Biochemist: The target is a bacterial carboxymuconolactone decarboxylase-like domain-containing protein: MAHIKTIPPEAAQGELADLYRRVGNPDGTVDHVMMVHSVNPAALRAHFEVYVAAMHRPSPLSRAEREIVGTVVSRLNGCEYCARHHAAGLERVLKGDRPGLPAALLADDHSELTERERAMVQYAKTLTCTPGEMSPDDVTPLRQAGLDDRAVHDLAHVIAYFCYANRIVTGLGVELEGGGIGQHPSV

The starting design is a 67-residue minibinder: MPRIEYNPEFKQLFIYDEDGDYILIELDPNDEESIDYLFEQLIEFLGIDYEDIDVYEDGEVVKRLRR

Folding the sequences together gives this model.
Amino acid sequence: MAHIKTIPPEAAQGELADLYRRVGNPDGTVDHVMMVHSVNPAALRAHFEVYVAAMHRPSPLSRAEREIVGTVVSRLNGCEYCARHHAAGLERVLKGDRPGLPAALLADDHSELTERERAMVQYAKTLTCTPGEMSPDDVTPLRQAGLDDRAVHDLAHVIAYFCYANRIVTGLGVELEGGGIGQHPSV
Amino acid sequence: MPRIEYNPEFKQLFIYDEDGDYILIELDPNDEESIDYLFEQLIEFLGIDYEDIDVYEDGEVVKRLRR
């Protein structure tokens, strides 16, 4: 499961059991990236709050756009766990539209991205790989692609979230779940 | 009709497709500002521009929303 001790949902008590009801999948399973925080429930709560703010609340960014960015950032950071989860999430959101795109992103092939998506991915590359070199000029292509201030904020937030999650996963040796991966259980 | 399950304790909406896959959205379906976003997510995830939907809690309809 991971390099450190984790507490599975069936053994969780008190605050951890309450948190697992919120962060868990409808079938009662808990993704390994969340379960790895089980020894520190406050960290689990904080992680999940940032995750839902970045990925699951209303935003000018579409869910597909956020999954594209998350997959690309995870590839840049070498996090196979997150890259595969969010490529699978993108595939589910696309529902057969652009069916080659998730696999292409896992292979660092960006040729099928739209102009808007390319601008977002380029910003994600700069912020992920060279954050100390950011300047106001990095926002200009995003504005030209139609992103307003809230969209630019939310994009940076998604990128920063994945940089955080990628390091938790990689640093603690979190392993892929068996069966279906992403935000959906195997059913 | 889409199956939308709402957990009011956490303000979580689960939108299910026919295969049992879902997306999670954190929003309050009683907040009129959020309704447009919910319908946009239905189009994005299910590919259908619904005019109205039923929201469920534990298998019971608790709210009906109109675009």

What does the site look like?

Structural biologist: It spans target helices and loops, mixing positive residues (R21, R22, R57, R63, K95) with nonpolar ones (P26, V52, P58). The binder's third strand makes backbone hydrogen bonds with target H56, while its second strand, a loop and a helix add contacts. All structures and binding effects here are computed, with none measured experimentally.

Biochemist: Does binding survive D17Q, D21E, E26A and F45V intact?

Structural biologist: No, it is predicted to weaken, and no reliable pose emerges. Binder D17 ordinarily pairs with target K95, and binder E26 with target R22 and R57. Removing those salt bridges may hurt, though the changes cannot be separated.

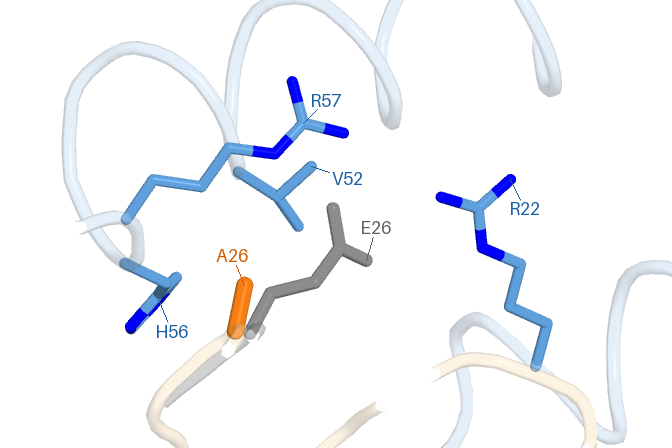
E26A is overlaid on the starting pose, old side chain gray and new orange, with target R22, V52, H56 and R57 blue. Each close-up shows one of several predicted models, with close polar atoms joined by dashes; only those that persist from model to model count as bonds in the text.

Biochemist: Do D21P, Y37L and E44Q reduce binding?

Structural biologist: Yes, predicted binding falls, and the placement is uncertain. Leucine cannot reproduce binder Y37's hydrogen bond to target R66, proline may distort the third strand, and E44Q removes a negative charge near target R63.

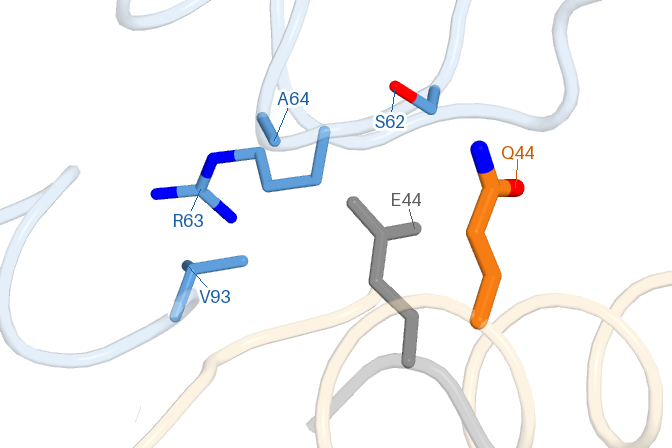
E44Q is overlaid near target S62, R63, A64 and V93.

Biochemist: Would the F10R, F14W, E44V and F45L mutant be a stronger or weaker candidate?

Structural biologist: Weaker, the predictions suggest, with no dependable pose. Binder F10 rests against target R21 and R22, where another arginine could be repelled. The binder rings touching target P26 and K95 also change.

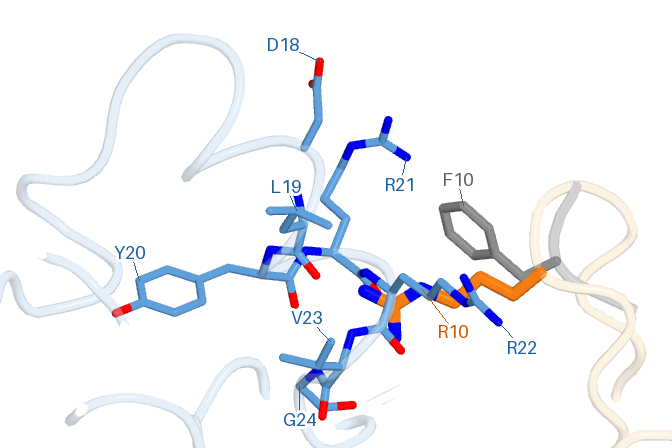
F10R is overlaid near target R21 and R22.

Biochemist: What do I23M, L24G and E44D do to affinity?

Structural biologist: They lower predicted affinity, leaving the new contacts unclear. Binder L24 lies against target H56; glycine removes that side chain and may loosen the hydrogen-bonded strand.

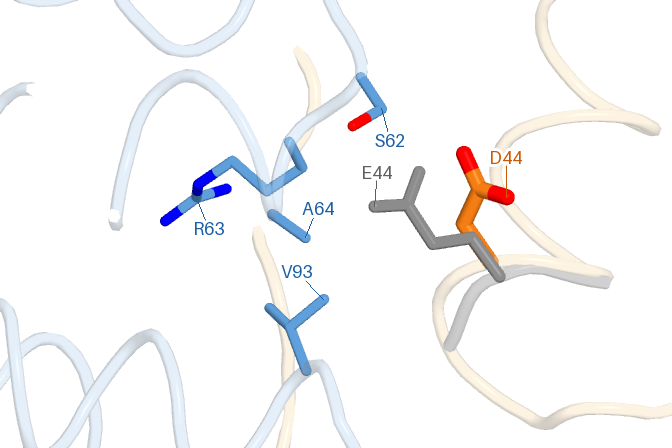
E44D is overlaid near target S62, R63, A64 and V93.

Biochemist: Is the E9Y, Y22L, I23L and Q41R mutant an improvement?

Structural biologist: No, it is a predicted step backward, without a settled pose. It gives up binder E9's salt bridge to target R21, and the binder Y22 ring that meets target P26 and Q183 through P185. Either loss could matter.

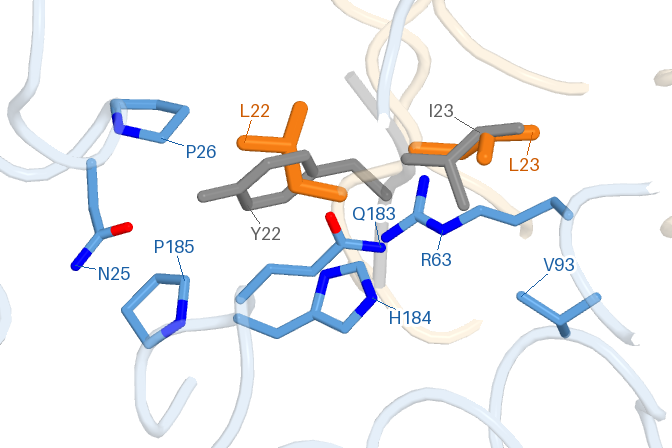
Y22L and I23L are overlaid near target P26, R63, V93 and Q183.

Biochemist: Does binding survive I23H and E44N intact?

Structural biologist: No, modeled binding weakens, and the pose is unresolved. Both original binder residues only graze target R63 and V93, so their contacts explain little.

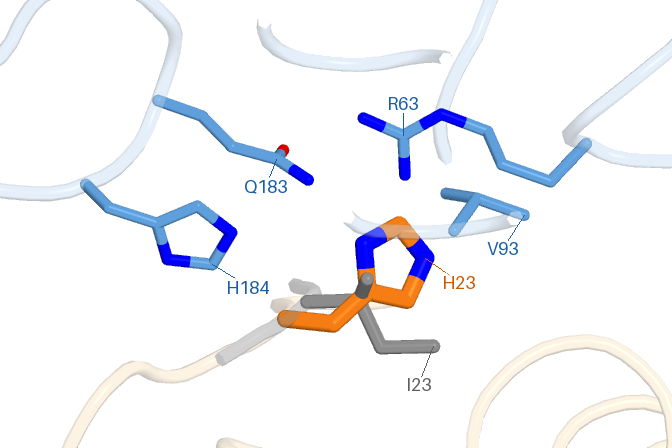
I23H is overlaid near target R63, V93, Q183 and H184.

Biochemist: Do D21N and L24F reduce binding?

Structural biologist: No, they increase predicted binding, and both carry forward. Binder F24 keeps the backbone bond to target H56 and also reaches target V52. That added packing may outweigh losing binder D21's contact with target H184 and binder Y22's hydrogen bond to target Q183.

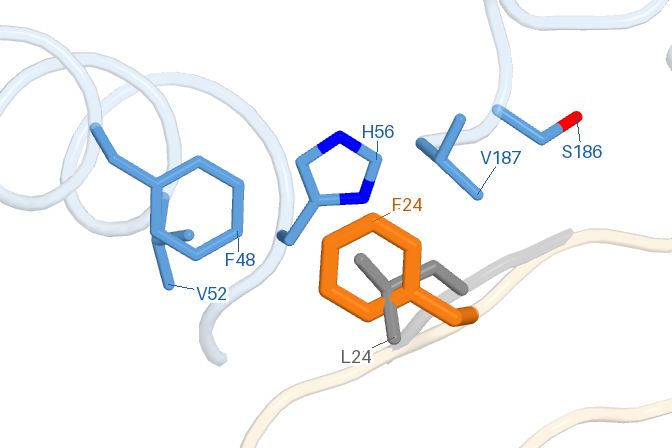
L24F is shown with target F48, V52 and H56.

Biochemist: Would adding I25D and S34D make a stronger or weaker candidate?

Structural biologist: Much weaker, by prediction, with no trustworthy pose. Binder I25, on the third strand, only brushes target H56, and binder S34, on the helix, has no consistent target partner. Lost contacts do not explain so large a drop.

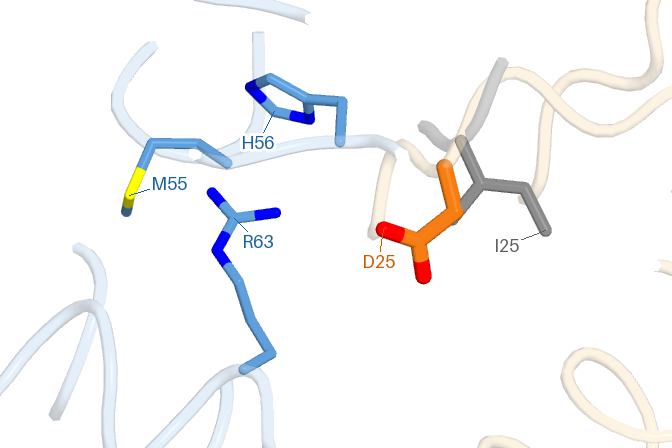
I25D is overlaid near target M55, H56 and R63.

Biochemist: What do F10I, F24L, E26Y and Q41T do to affinity?

Structural biologist: They lower computed affinity. Binder Y26 keeps its backbone pairing but cannot form salt bridges with target R22 and R57. Binder L24 loses target V52, and binder I10 and E9 lose target R21. New contacts, including some with target R63, apparently fail to compensate.

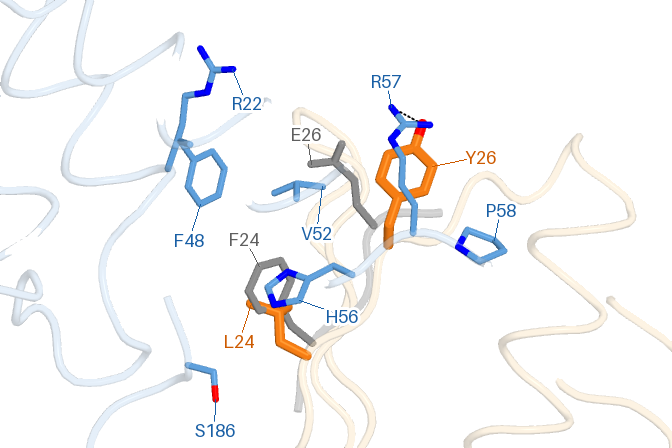
E26Y and F24L are shown with target R22, V52, H56 and R57.

Biochemist: Is the I25D and I35M mutant an improvement over the best design so far?

Structural biologist: No, it is predicted to be a large step backward, and its placement is unclear. Binder I35, on the helix, makes no lasting target contact. Aspartate suits strands less well than isoleucine, which might contribute in this sequence.

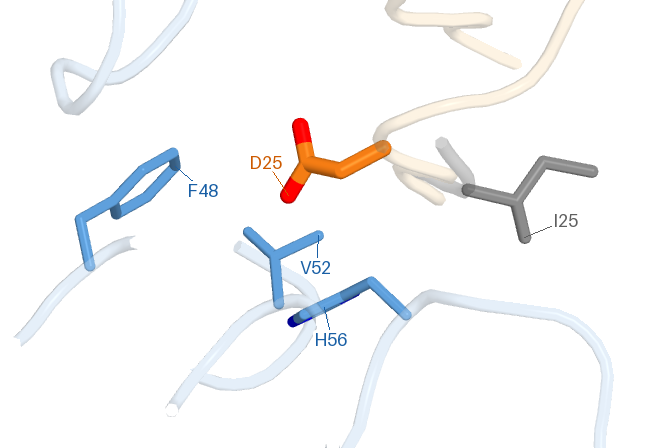
I25D is overlaid near target F48, V52 and H56.

Biochemist: Does binding survive I25D and D52E intact?

Structural biologist: No, predicted binding weakens sharply, again without a reliable pose. D52E is a mild change at a fourth-strand position with no regular target partner. Three steep losses share I25D, making it the likely cause in this background.

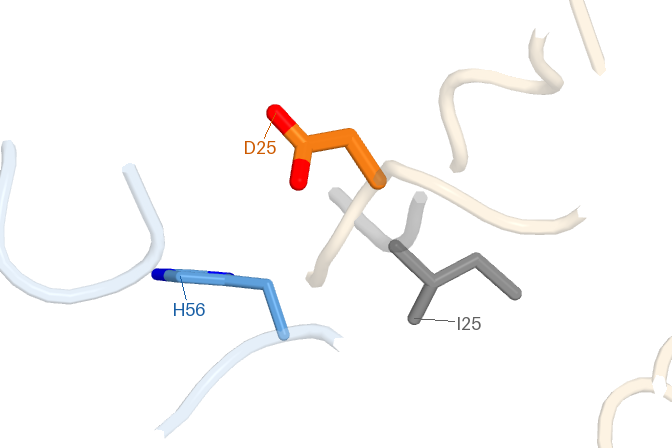
I25D is overlaid near target H56.

Biochemist: Do F14Y, N21D and I25L reduce binding?

Structural biologist: No, modeled binding increases, and all three carry forward. Binder Y14 still meets target P26, and binder L25 still grazes target H56. The restored binder D21 trades packing against target R92 for a light touch on target P185. Several contacts elsewhere disappear, so the interface offers no clear explanation.

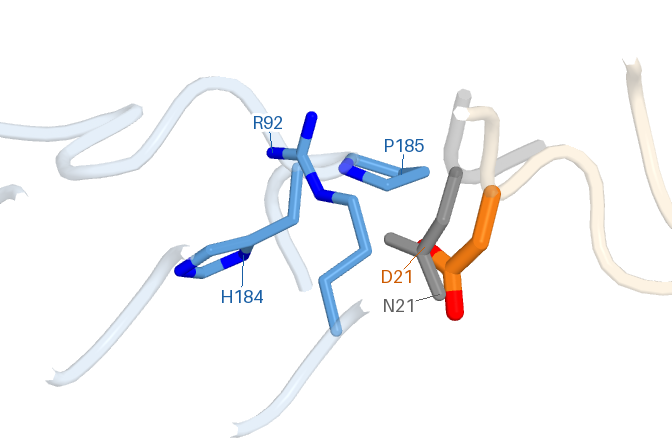
N21D is shown with target R92, H184 and P185.

Biochemist: Would the Y14W, L25D, S34D and L46I mutant be a stronger or weaker candidate?

Structural biologist: Stronger, the predictions indicate, making it the best design so far. Binder D25 now presses against target H56 and forms a salt bridge with target R63. Binder D34 gains one with target R57, while binder E26 exchanges its own bridge to that arginine for a backbone hydrogen bond. Binder W14 stays on target P26, and binder I46 has no consistent target contact.

The acids plausibly suit these arginines, yet the same pair fares badly in the I25D and S34D mutant. That binder differs only at positions 14, 21 and 46, so the pair's effect seems to depend on one or more of those.

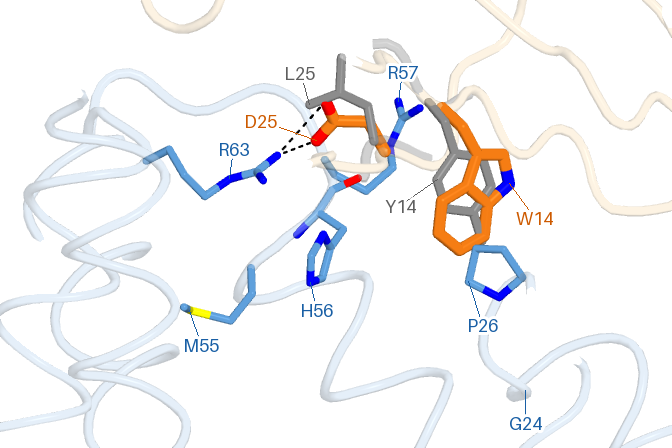
L25D and Y14W are shown with target P26, H56, R57 and R63.

Biochemist: What do E9D, Y16H, Y22H and Y37L do to affinity?

Structural biologist: They lower predicted affinity greatly, leaving the pose uncertain. Binder Y22 rests on target P26, which binder Y16 brushes, and histidines may cover it less well. Binder Y37's hydrogen bond to target R66 goes, and the shorter binder D9 may struggle to reach target R21.

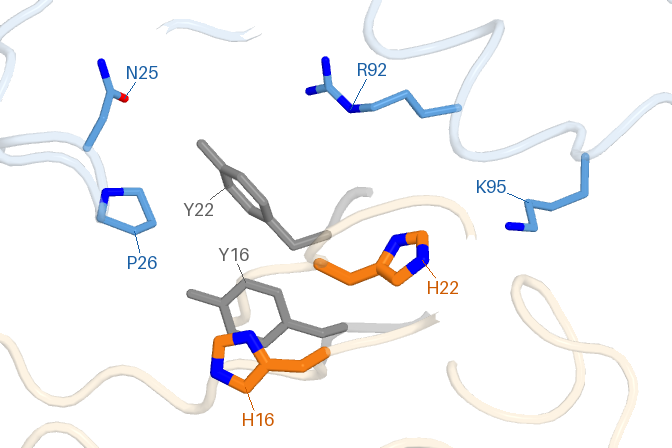
Y22H and Y16H are overlaid near target N25, P26, R92 and K95.

Biochemist: Is the L13M and K63R mutant an improvement?

Structural biologist: Yes, a predicted improvement, and both changes are kept. These binder positions, on the second and fifth strands, make no persistent target contact before or after. An effect through the binder's own fold is possible, but the contacts give no explanation.

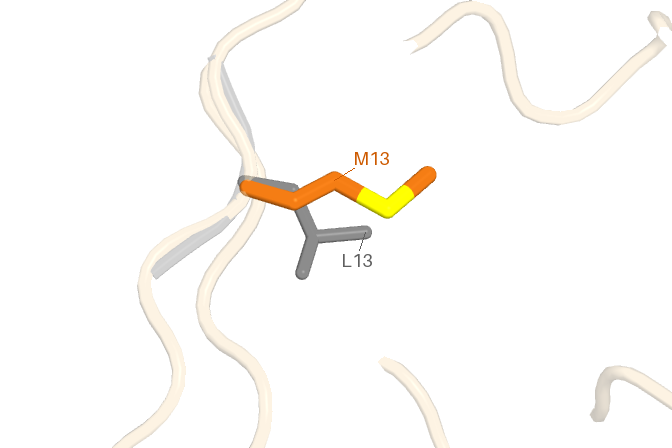
L13M is shown, with no target residue close enough to draw.

Biochemist: Does binding survive D21N, E32P and I48E intact?

Structural biologist: No, computed binding weakens greatly, with no dependable pose. Binder D21 only skims target R92, and D21N also appears in an improved mutant. The other two positions lack steady target partners, so proline in the helix or a charge replacing the loop's isoleucine may instead disturb the binder's fold.

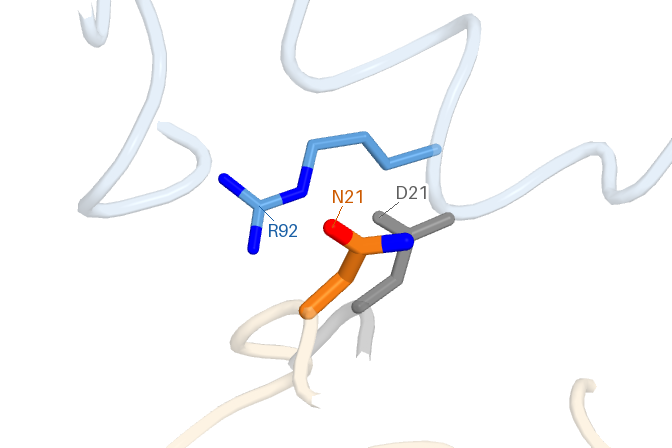
D21N is overlaid near target R92.

Biochemist: Which design comes out best overall?

Structural biologist: The one carrying L13M, F14W, L24F, I25D, S34D, L46I and K63R relative to the start. It is predicted to bind far better than the starting design, with a confidently modeled interface.

Its sequence is: MPRIEYNPEFKQMWIYDEDGDYIFDELDPNDEEDIDYLFEQLIEFIGIDYEDIDVYEDGEVVRRLRR

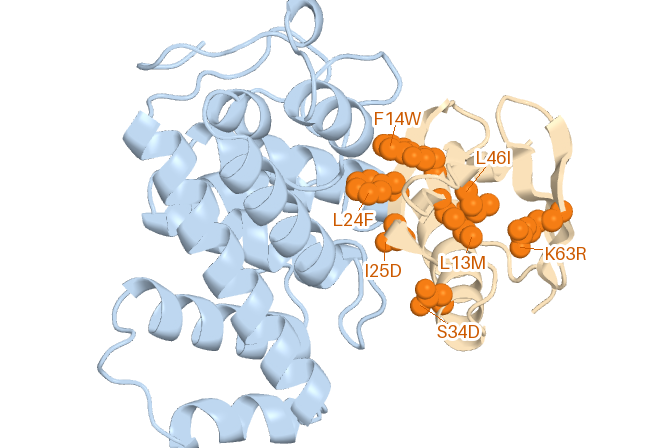
The final complex has the target pale blue and the binder pale orange, with side chains that differ from the start as orange spheres.

Biochemist: What does this target want from a binder?

Structural biologist: The predictions favor a strand whose backbone hydrogen-bonds to target H56 through binder positions 24 and 26, surrounded by aromatic side chains. Binder F24 meets target F48 and H56, binder W14 and Y22 cover target P26, and binder Y37 engages target R57, P58 and R66. Binder F10 lies against target R21 and R22, and binder F45 against target K95.

They also favor acids facing the target's positive residues: binder E9, D17, D25, E26 and D34 pair with target R21, K95, R63, R22 and R57, respectively. Binder E44 hydrogen-bonds to the backbone of target R63 and A64.

The predictions argue against removing those charges, shrinking the rings, or putting glycine or proline into the contact strand or helix, although every mutant combines changes and none isolates a single residue. Aspartate at binder position 25 needs particular care, since it accompanies a predicted gain in one background and steep losses in another.